Mutating a helical minibinder against a Bacillus thuringiensis phage protein

The starting design is a 91-residue minibinder that lays three helices against a largely helical phage protein from Bacillus thuringiensis. All structures and outcomes here are computational predictions, presumably sensible guesses but not measured results.

Target: MVKQMNLKNLKADTKKLDEMKEEIIGDYKIQVNTHIRDTKIEEALREYLNDRDVAFKSGEPIEDVMAVYMFIILIKHFTSLNVPEGVDEKIETISTLIDLGLFWNVVEVLPDECITKFLGAIDIASKSITKNLEEIATVVDELQNKEIKELVEPVESKEE

Starting binder: RRSIFDRVVSQLRDDGTRRQRRLFLVFLALDLFFAKYDEVRREAEDDGDLSEAVEKLRDFKSELFSIMIAVFDSDDDDFDEILEKLLDLSD

A model of the two together, with the target as the first chain:
Amino acid sequence: MVKQMNLKNLKADTKKLDEMKEEIIGDYKIQVNTHIRDTKIEEALREYLNDRDVAFKSGEPIEDVMAVYMFIILIKHFTSLNVPEGVDEKIETISTLIDLGLFWNVVEVLPDECITKFLGAIDIASKSITKNLEEIATVVDELQNKEIKELVEPVESKEE
Amino acid sequence: RRSIFDRVVSQLRDDGTRRQRRLFLVFLALDLFFAKYDEVRREAEDDGDLSEAVEKLRDFKSELFSIMIAVFDSDDDDFDEILEKLLDLSD
């Protein structure tokens, strides 16, 4: 039966998007999302970029977990494994999984759609970063030609 | 004593599947891009030469893309060769 399109009915139908299936890894079980929501991919990417910014400002290099930090973020967002919010705690979780020989087994439960959508989101983010730098450089050149002081930090004045 | 990175590379070299090695190399390339972005952003803040920073980042991204195309087009397991190229590029 056809039903009225309204936010209540639409929200009720979203429950299927959060369904999980069970996977067995050795003596453990873990649940993984069967559908990869674009909004959750965006949330994962945001967390990755924010965690990089935190590590960069604190002077602690994320380099020791290069490549694998992205995987722990995907595991956090798309499986039942309760990965903590903090950068150091995420790194500890990675280390624990590696010590137990389970890291790649857990990565393997992620559906291919998860990897594909995350790579697509990063591609868009990398293009946006490059474009923003080019725009900032253009504005700085224009200000220097006009000697206008009200825009001392063009990035800050133009950021939304 | 060994970093998590070195431990993972050693495990992939010894026991990794082709898919695991390819995923690792792809994600490594992406992390290297963001690391380069952080580097050139800091240099631009210190020196004020935004045009040079844009050029460096664009060139680095272009070289990363070329290496990553080879990962997806290759049928052989050249994990160590590609890893060396990525790490050399970041230096």

The binder's first helix sits by target Asp64, Val68 and Trp104. Its second runs across a hydrophobic surface including Met70, Phe71 and Ile122, with salt bridges near both ends, and its third reaches target Leu133 through Val140. Each trial mutates the binder and is compared with the incumbent, the best design so far.

Trial 1 combines F5L, L23F and Y37F. Binder Phe5 touches target Asp64 and Met66, Leu23 grazes Phe71 and Ile115, and Tyr37 rests on Ile129 and Leu133. The result is much less likely to bind, by the model. Phe23 packs more fully and Phe37 keeps its partners, but Leu5 loses Met66 and a backbone hydrogen bond to Asp64, which may outweigh the added packing.

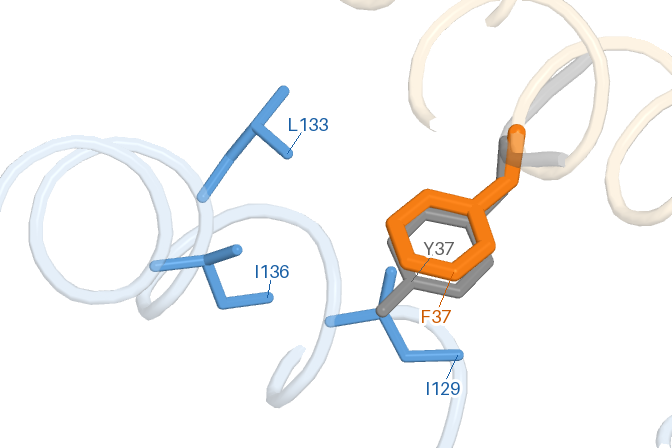
Y37F beside target Ile129, Leu133 and Ile136, with the old side chain gray, the new one orange and target residues blue. Dashes in these pictures mark polar contacts in a single prediction; only those that persist from model to model count as bonds in the text.

Trial 2 is K61L, replacing a lysine that brushes target Ser126, Lys127 and Thr130. It is computed to be strongly unfavorable. Leucine only grazes Thr130. A greasy side chain may suit this polar patch poorly, though such faint contacts hardly explain so large an effect.

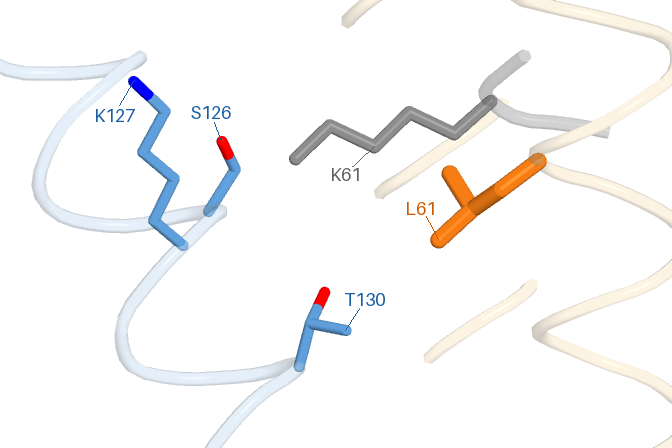
K61L with target Ser126, Lys127 and Thr130.

In trial 3, L23G removes a side chain lying just within reach of target Phe71 and Ile115. By the model, binding becomes far less likely. Gly23 barely meets Phe71. Little direct contact is lost, so glycine's tendency to destabilize helices is a plausible cause.

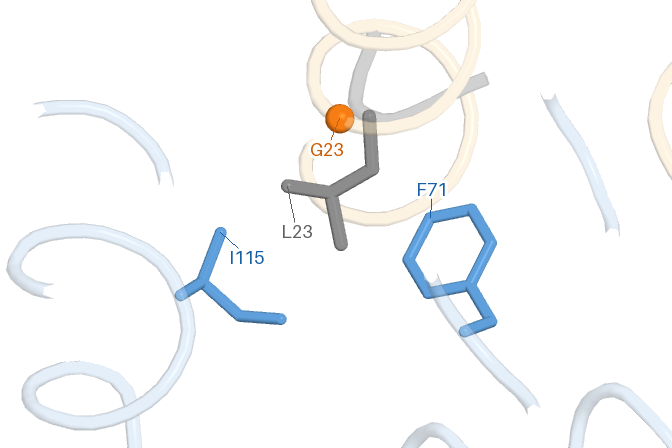
L23G with target Phe71 and Ile115.

Trial 4 makes L12I, where leucine leans on target Trp104. The mutation is computed to be unfavorable. Isoleucine still touches Trp104, but binder Phe5 and Leu28 lose target Met66. Branching next to the backbone may disturb how the first helix sits.

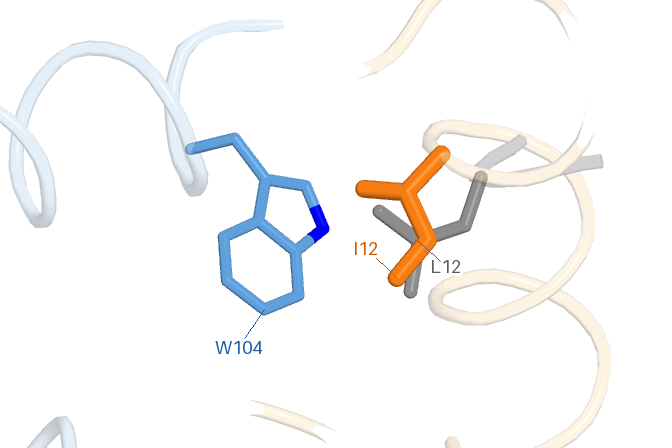
L12I with target Trp104.

Trial 5 brings L30M, D31E and F34L. Binder Leu30 touches target Ile122. Asp31 hydrogen-bonds to Tyr48 and the Ala67 backbone and pairs with Arg52, while Phe34 lies among Tyr48, Leu49, Arg52, Ile122 and Ile129. This design is far less likely to bind, by the model. Met30 keeps Ile122 and Glu31 keeps Tyr48 and Arg52, but Leu34 reaches only Arg52. The vacated aromatic site is my main suspect.

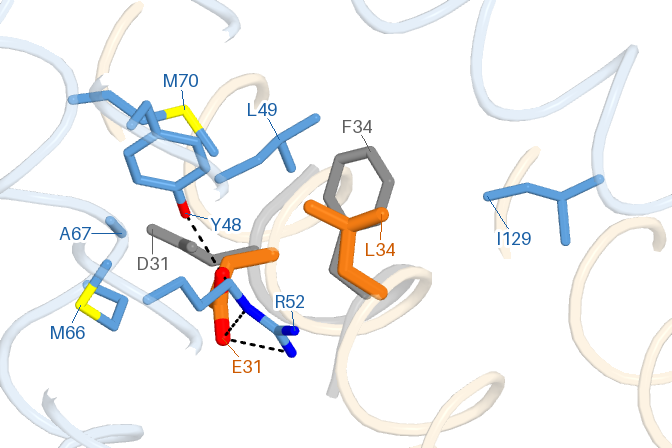
D31E and F34L with target Tyr48, Leu49, Arg52 and Ile129.

Trial 6 makes L30Y alone, at the leucine resting on target Ile122. It is computed to be favorable and becomes the incumbent. Tyrosine keeps Ile122, adds Leu119 and Asp123, and hydrogen-bonds to the latter. A ring with a polar tip probably suits this boundary between hydrophobic and charged surface.

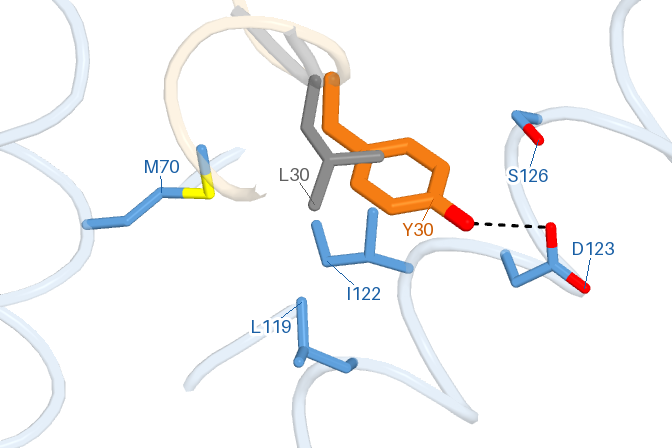
L30Y with target Leu119, Ile122 and Asp123.

Trial 7 adds I4F, F27L and V54I to the Tyr30 design. Binder Ile4 touches target Val65, Ile94 and Ser95, and Val54 touches Leu133, Glu134 and Ala137. Phe27 nestles among Ala67, Met70, Phe71, Leu74, Ile115, Phe118 and Leu119. The set is computed to be very unfavorable. Phe4 gains Ile98, but Ile54 keeps only Ala137 and Leu27 only Met70, Phe71 and Leu119. Leucine may be too small for this pocket.

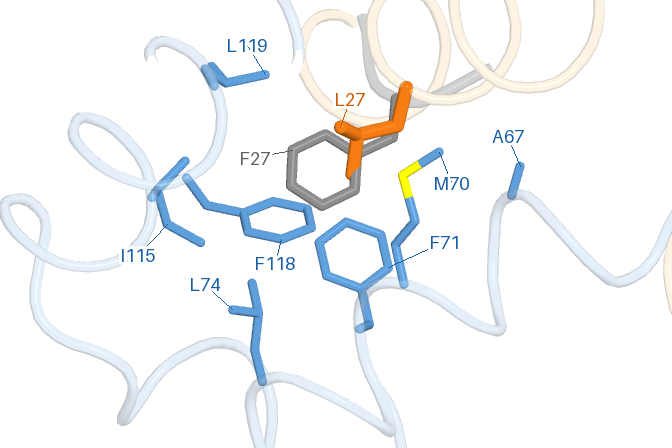
F27L with target Met70, Phe71, Leu74, Ile115, Phe118 and Leu119.

Trial 8 groups S3R, D31V and K61E. Binder Ser3 touches target Asp64, Asp31 bonds to Tyr48, Arg52 and Ala67, and Lys61 skims the patch around Thr130. The model rates binding less likely. Arg3 finds no stable partner, Val31 only packs on Met66 and Ala67, and Glu61 stays peripheral. Losing the polar bonds at 31 could contribute.

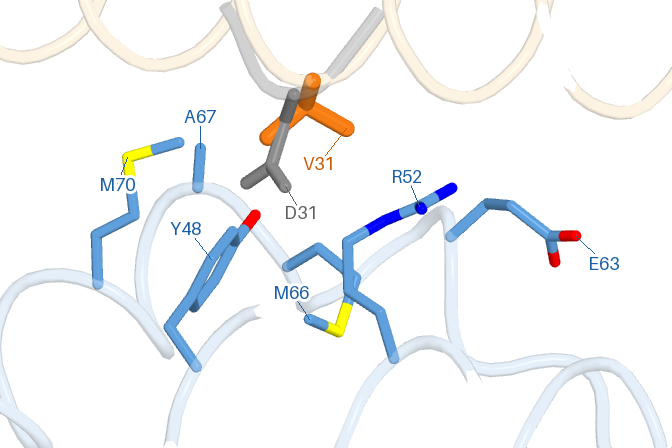
D31V with target Tyr48, Arg52, Met66 and Ala67.

For trial 9 the mutations are F5Y, F24L and L32F. Binder Phe5 bonds to the backbone of target Asp64 and shares Met66 with Leu32, while Phe24 touches Ala67 and Trp104. Together they are computed to be unfavorable. Tyr5 merely rests on Asp64, Leu24 grazes Ala67 and Phe71, and Phe32 has no lasting contact. Packing thins at every site, so the blame may be shared.

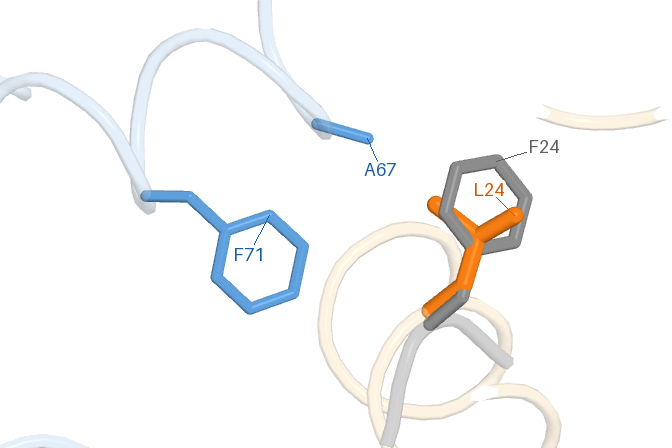
F24L with target Ala67 and Phe71, the old binder superimposed on the new pose.

Trial 10 is F34K, at the ring surrounded by target Tyr48, Leu49, Arg52, Ile122, Ser126 and Ile129. Binding is much less likely, by the model. Lysine touches only Arg52, itself positive. Like leucine earlier, it leaves the hydrophobic neighbors uncovered, and this single mutation supports the idea that the ring matters.

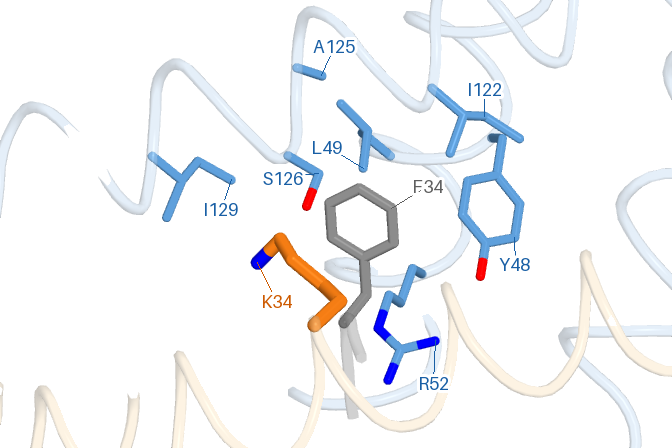
F34K with target Tyr48, Leu49, Arg52, Ile122 and Ile129.

Trial 11 combines Q20E, Y30H and S51N. Binder Gln20 touches target Trp104 and hydrogen-bonds to Glu108, Tyr30 spans Leu119, Ile122 and Asp123, and Ser51 bonds to Asp141. The computed outcome is essentially unchanged, so the incumbent stays. Glu20 sits near the like-charged Glu108, His30 touches only Ile122, and Asn51 keeps its bond. The contacts would suggest a loss and don't explain the tie.

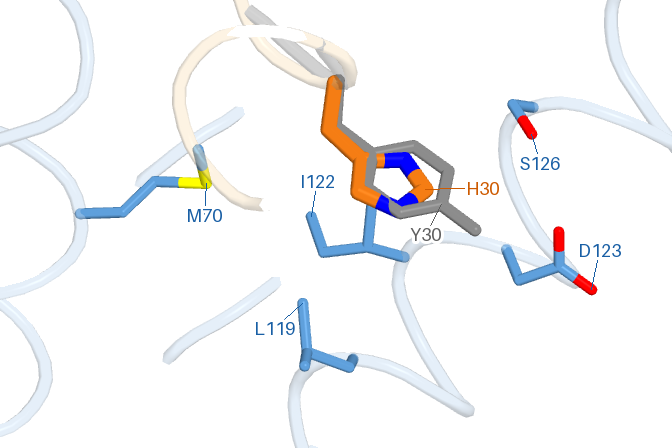
Y30H with target Leu119, Ile122 and Asp123.

Trial 12 makes R19K, Y30M and D38E. Binder Arg19 pairs with target Glu108 and Asp112, Tyr30 bonds to Asp123, and Asp38 pairs with Arg52 and touches Phe56. This is computed to be highly unfavorable. Glu38 keeps both partners, but Lys19 holds only Asp112 and Met30 only Ile122. Histidine had equally limited contact at 30, so the missing ring or the lost salt bridge may matter more than the Asp123 bond.

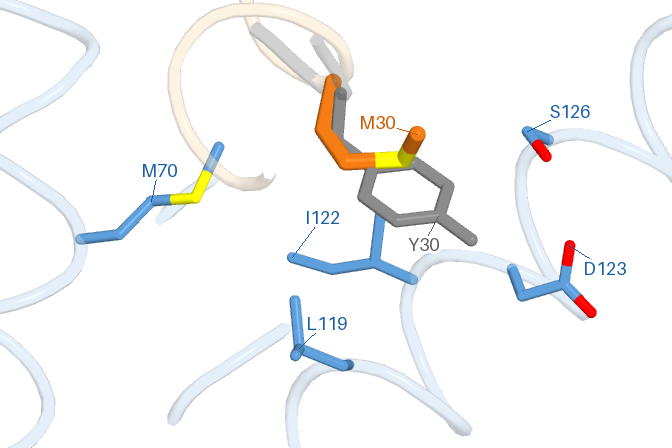
Y30M with target Leu119, Ile122 and Asp123.

In trial 13, R19Q, F33L and Y37R replace the arginine bridging target Glu108 and Asp112, a phenylalanine on Ser126 and a tyrosine on Ile129. The variant is less likely to bind, by the model. Leu33 and Arg37 keep those contacts, whereas Gln19 has no steady partner. Leaving the acidic pair unanswered is a reasonable explanation.

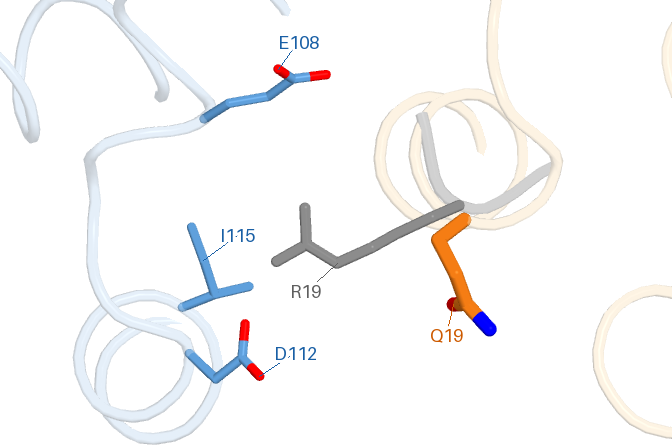
R19Q with target Glu108, Asp112 and Ile115.

Trial 14 tries D31L, F33N and Y37M. Binder Asp31 bonds to target Tyr48, Arg52 and Ala67, Phe33 touches Ser126, and Tyr37 touches Ile129. The combination is computed to be unfavorable. Leu31 packs on Tyr48, Met66 and Ala67 without polar bonds, Asn33 scarcely reaches Ser126, and Met37 adds Ser126 and Thr130. The whole binder also shifts, making any local explanation uncertain.

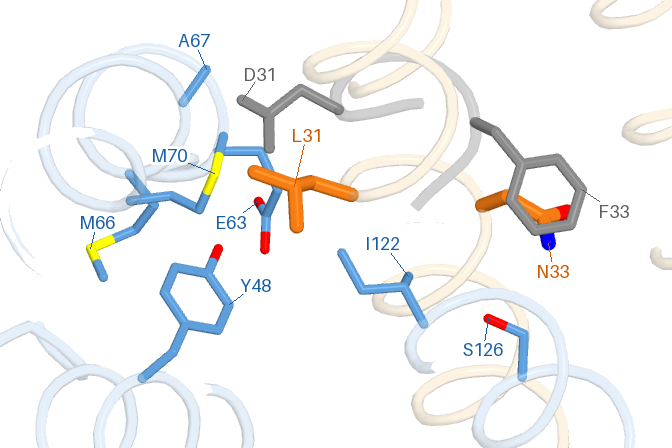
D31L and F33N with target Tyr48, Met66, Ala67 and Ser126.

Trial 15 joins F27L, R42M and V54A. Binder Phe27 fills the pocket around target Phe71, Arg42 lies on Phe56, and Val54 touches Leu133, Glu134 and Ala137. By the model, the chance of binding falls. Met42 keeps Phe56 and Ala54 drops Ala137. Leu27 again loses Leu74, Ile115 and Phe118, pointing toward an underfilled pocket, though F27L is not tested alone.

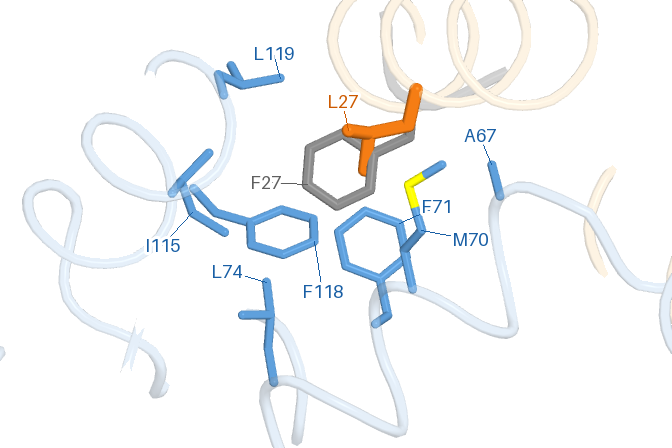
F27L with target Phe71, Leu74, Ile115 and Phe118.

Trial 16 brings D31S, A35Q and K61Q. Binder Asp31 bonds to target Tyr48, Arg52 and Ala67, Ala35 barely reaches Arg52, and Lys61 brushes Ser126, Lys127 and Thr130. The design is more likely to bind, by the model, and all three mutations enter the incumbent. Ser31 gives up Tyr48 and Arg52 but retains the Ala67 backbone bond that glutamate, valine and leucine all lacked. Gln35 packs against Glu63, and Gln61 hydrogen-bonds to Ser126 and Thr130. These neutral polar groups seem well matched to their surroundings, but none can be credited individually.

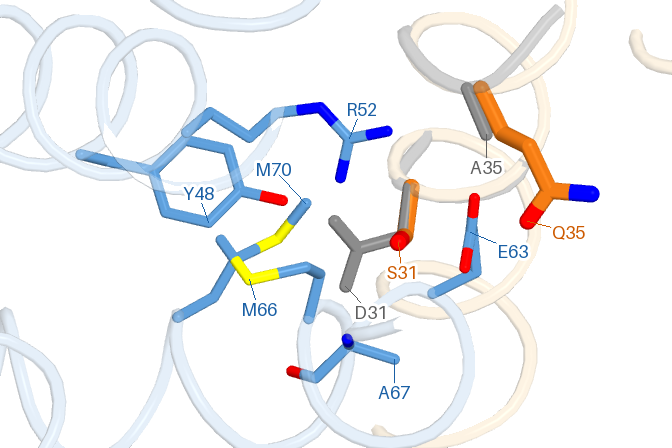
D31S and A35Q with target Tyr48, Arg52, Glu63 and Ala67.

Trial 17 is F65D, at a binder position with no consistent target contact. It is computed to be about neutral and is not kept. Aspartate only grazes target Lys127, presumably too far out on the edge to matter.

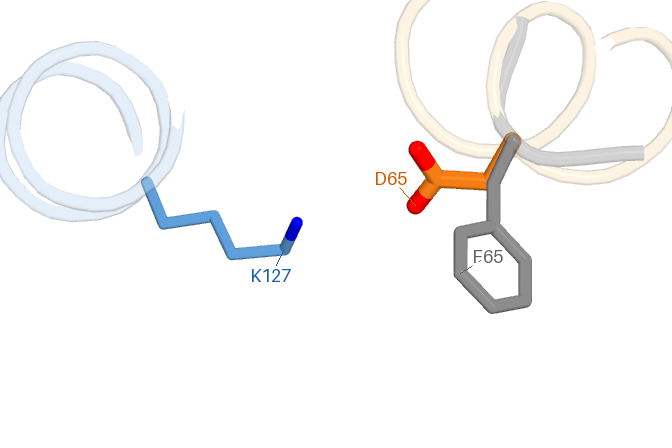
F65D with target Lys127.

Trial 18 makes V54A alone, where valine now touches target Leu133 and Glu134. The design is about as likely to bind as before, by the model, and valine stays. Alanine keeps both contacts. That suggests the loss in trial 15 came from F27L or R42M, although the background differs.

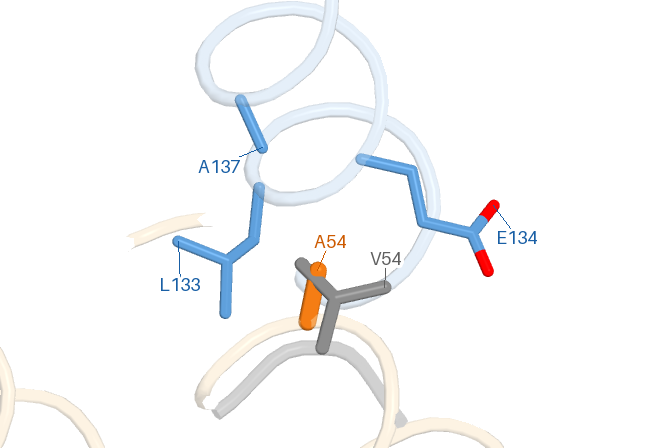
V54A with target Leu133, Glu134 and Ala137.

The best design overall is that of trial 16, carrying L30Y, D31S, A35Q and K61Q. By the model it is more likely to bind than the start, and its interface is confidently predicted.

Final binder: RRSIFDRVVSQLRDDGTRRQRRLFLVFLAYSLFFQKYDEVRREAEDDGDLSEAVEKLRDFQSELFSIMIAVFDSDDDDFDEILEKLLDLSD

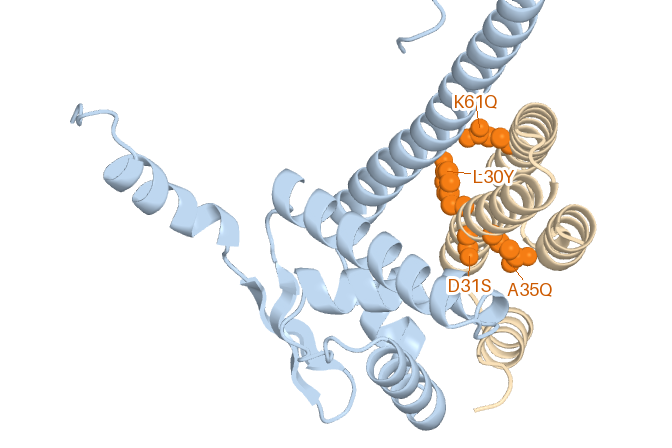
The final complex, with the target pale blue, the binder pale orange and the side chains changed from the start as orange spheres.

For this target, the predictions favor an interface carried by aromatic rings on the binder's second helix: Phe27 in the pocket around target Phe71, Phe34 between Tyr48 and Ile129, and Tyr30 reaching Leu119 and Asp123. They also favor keeping leucine at binder positions 12 and 23. With less certainty, because these changed only in combinations, they favor Arg19 opposite target Glu108 and Asp112, a small polar residue at 31 that bonds to the Ala67 backbone, and glutamines at 35 and 61. Binder positions 54 and 65 look tolerant of the single swaps tried. The predictions argue against removing the ring at 34 or putting glycine at 23 or leucine at 61, and more tentatively against shrinking Phe27 or placing an aliphatic side chain at 31.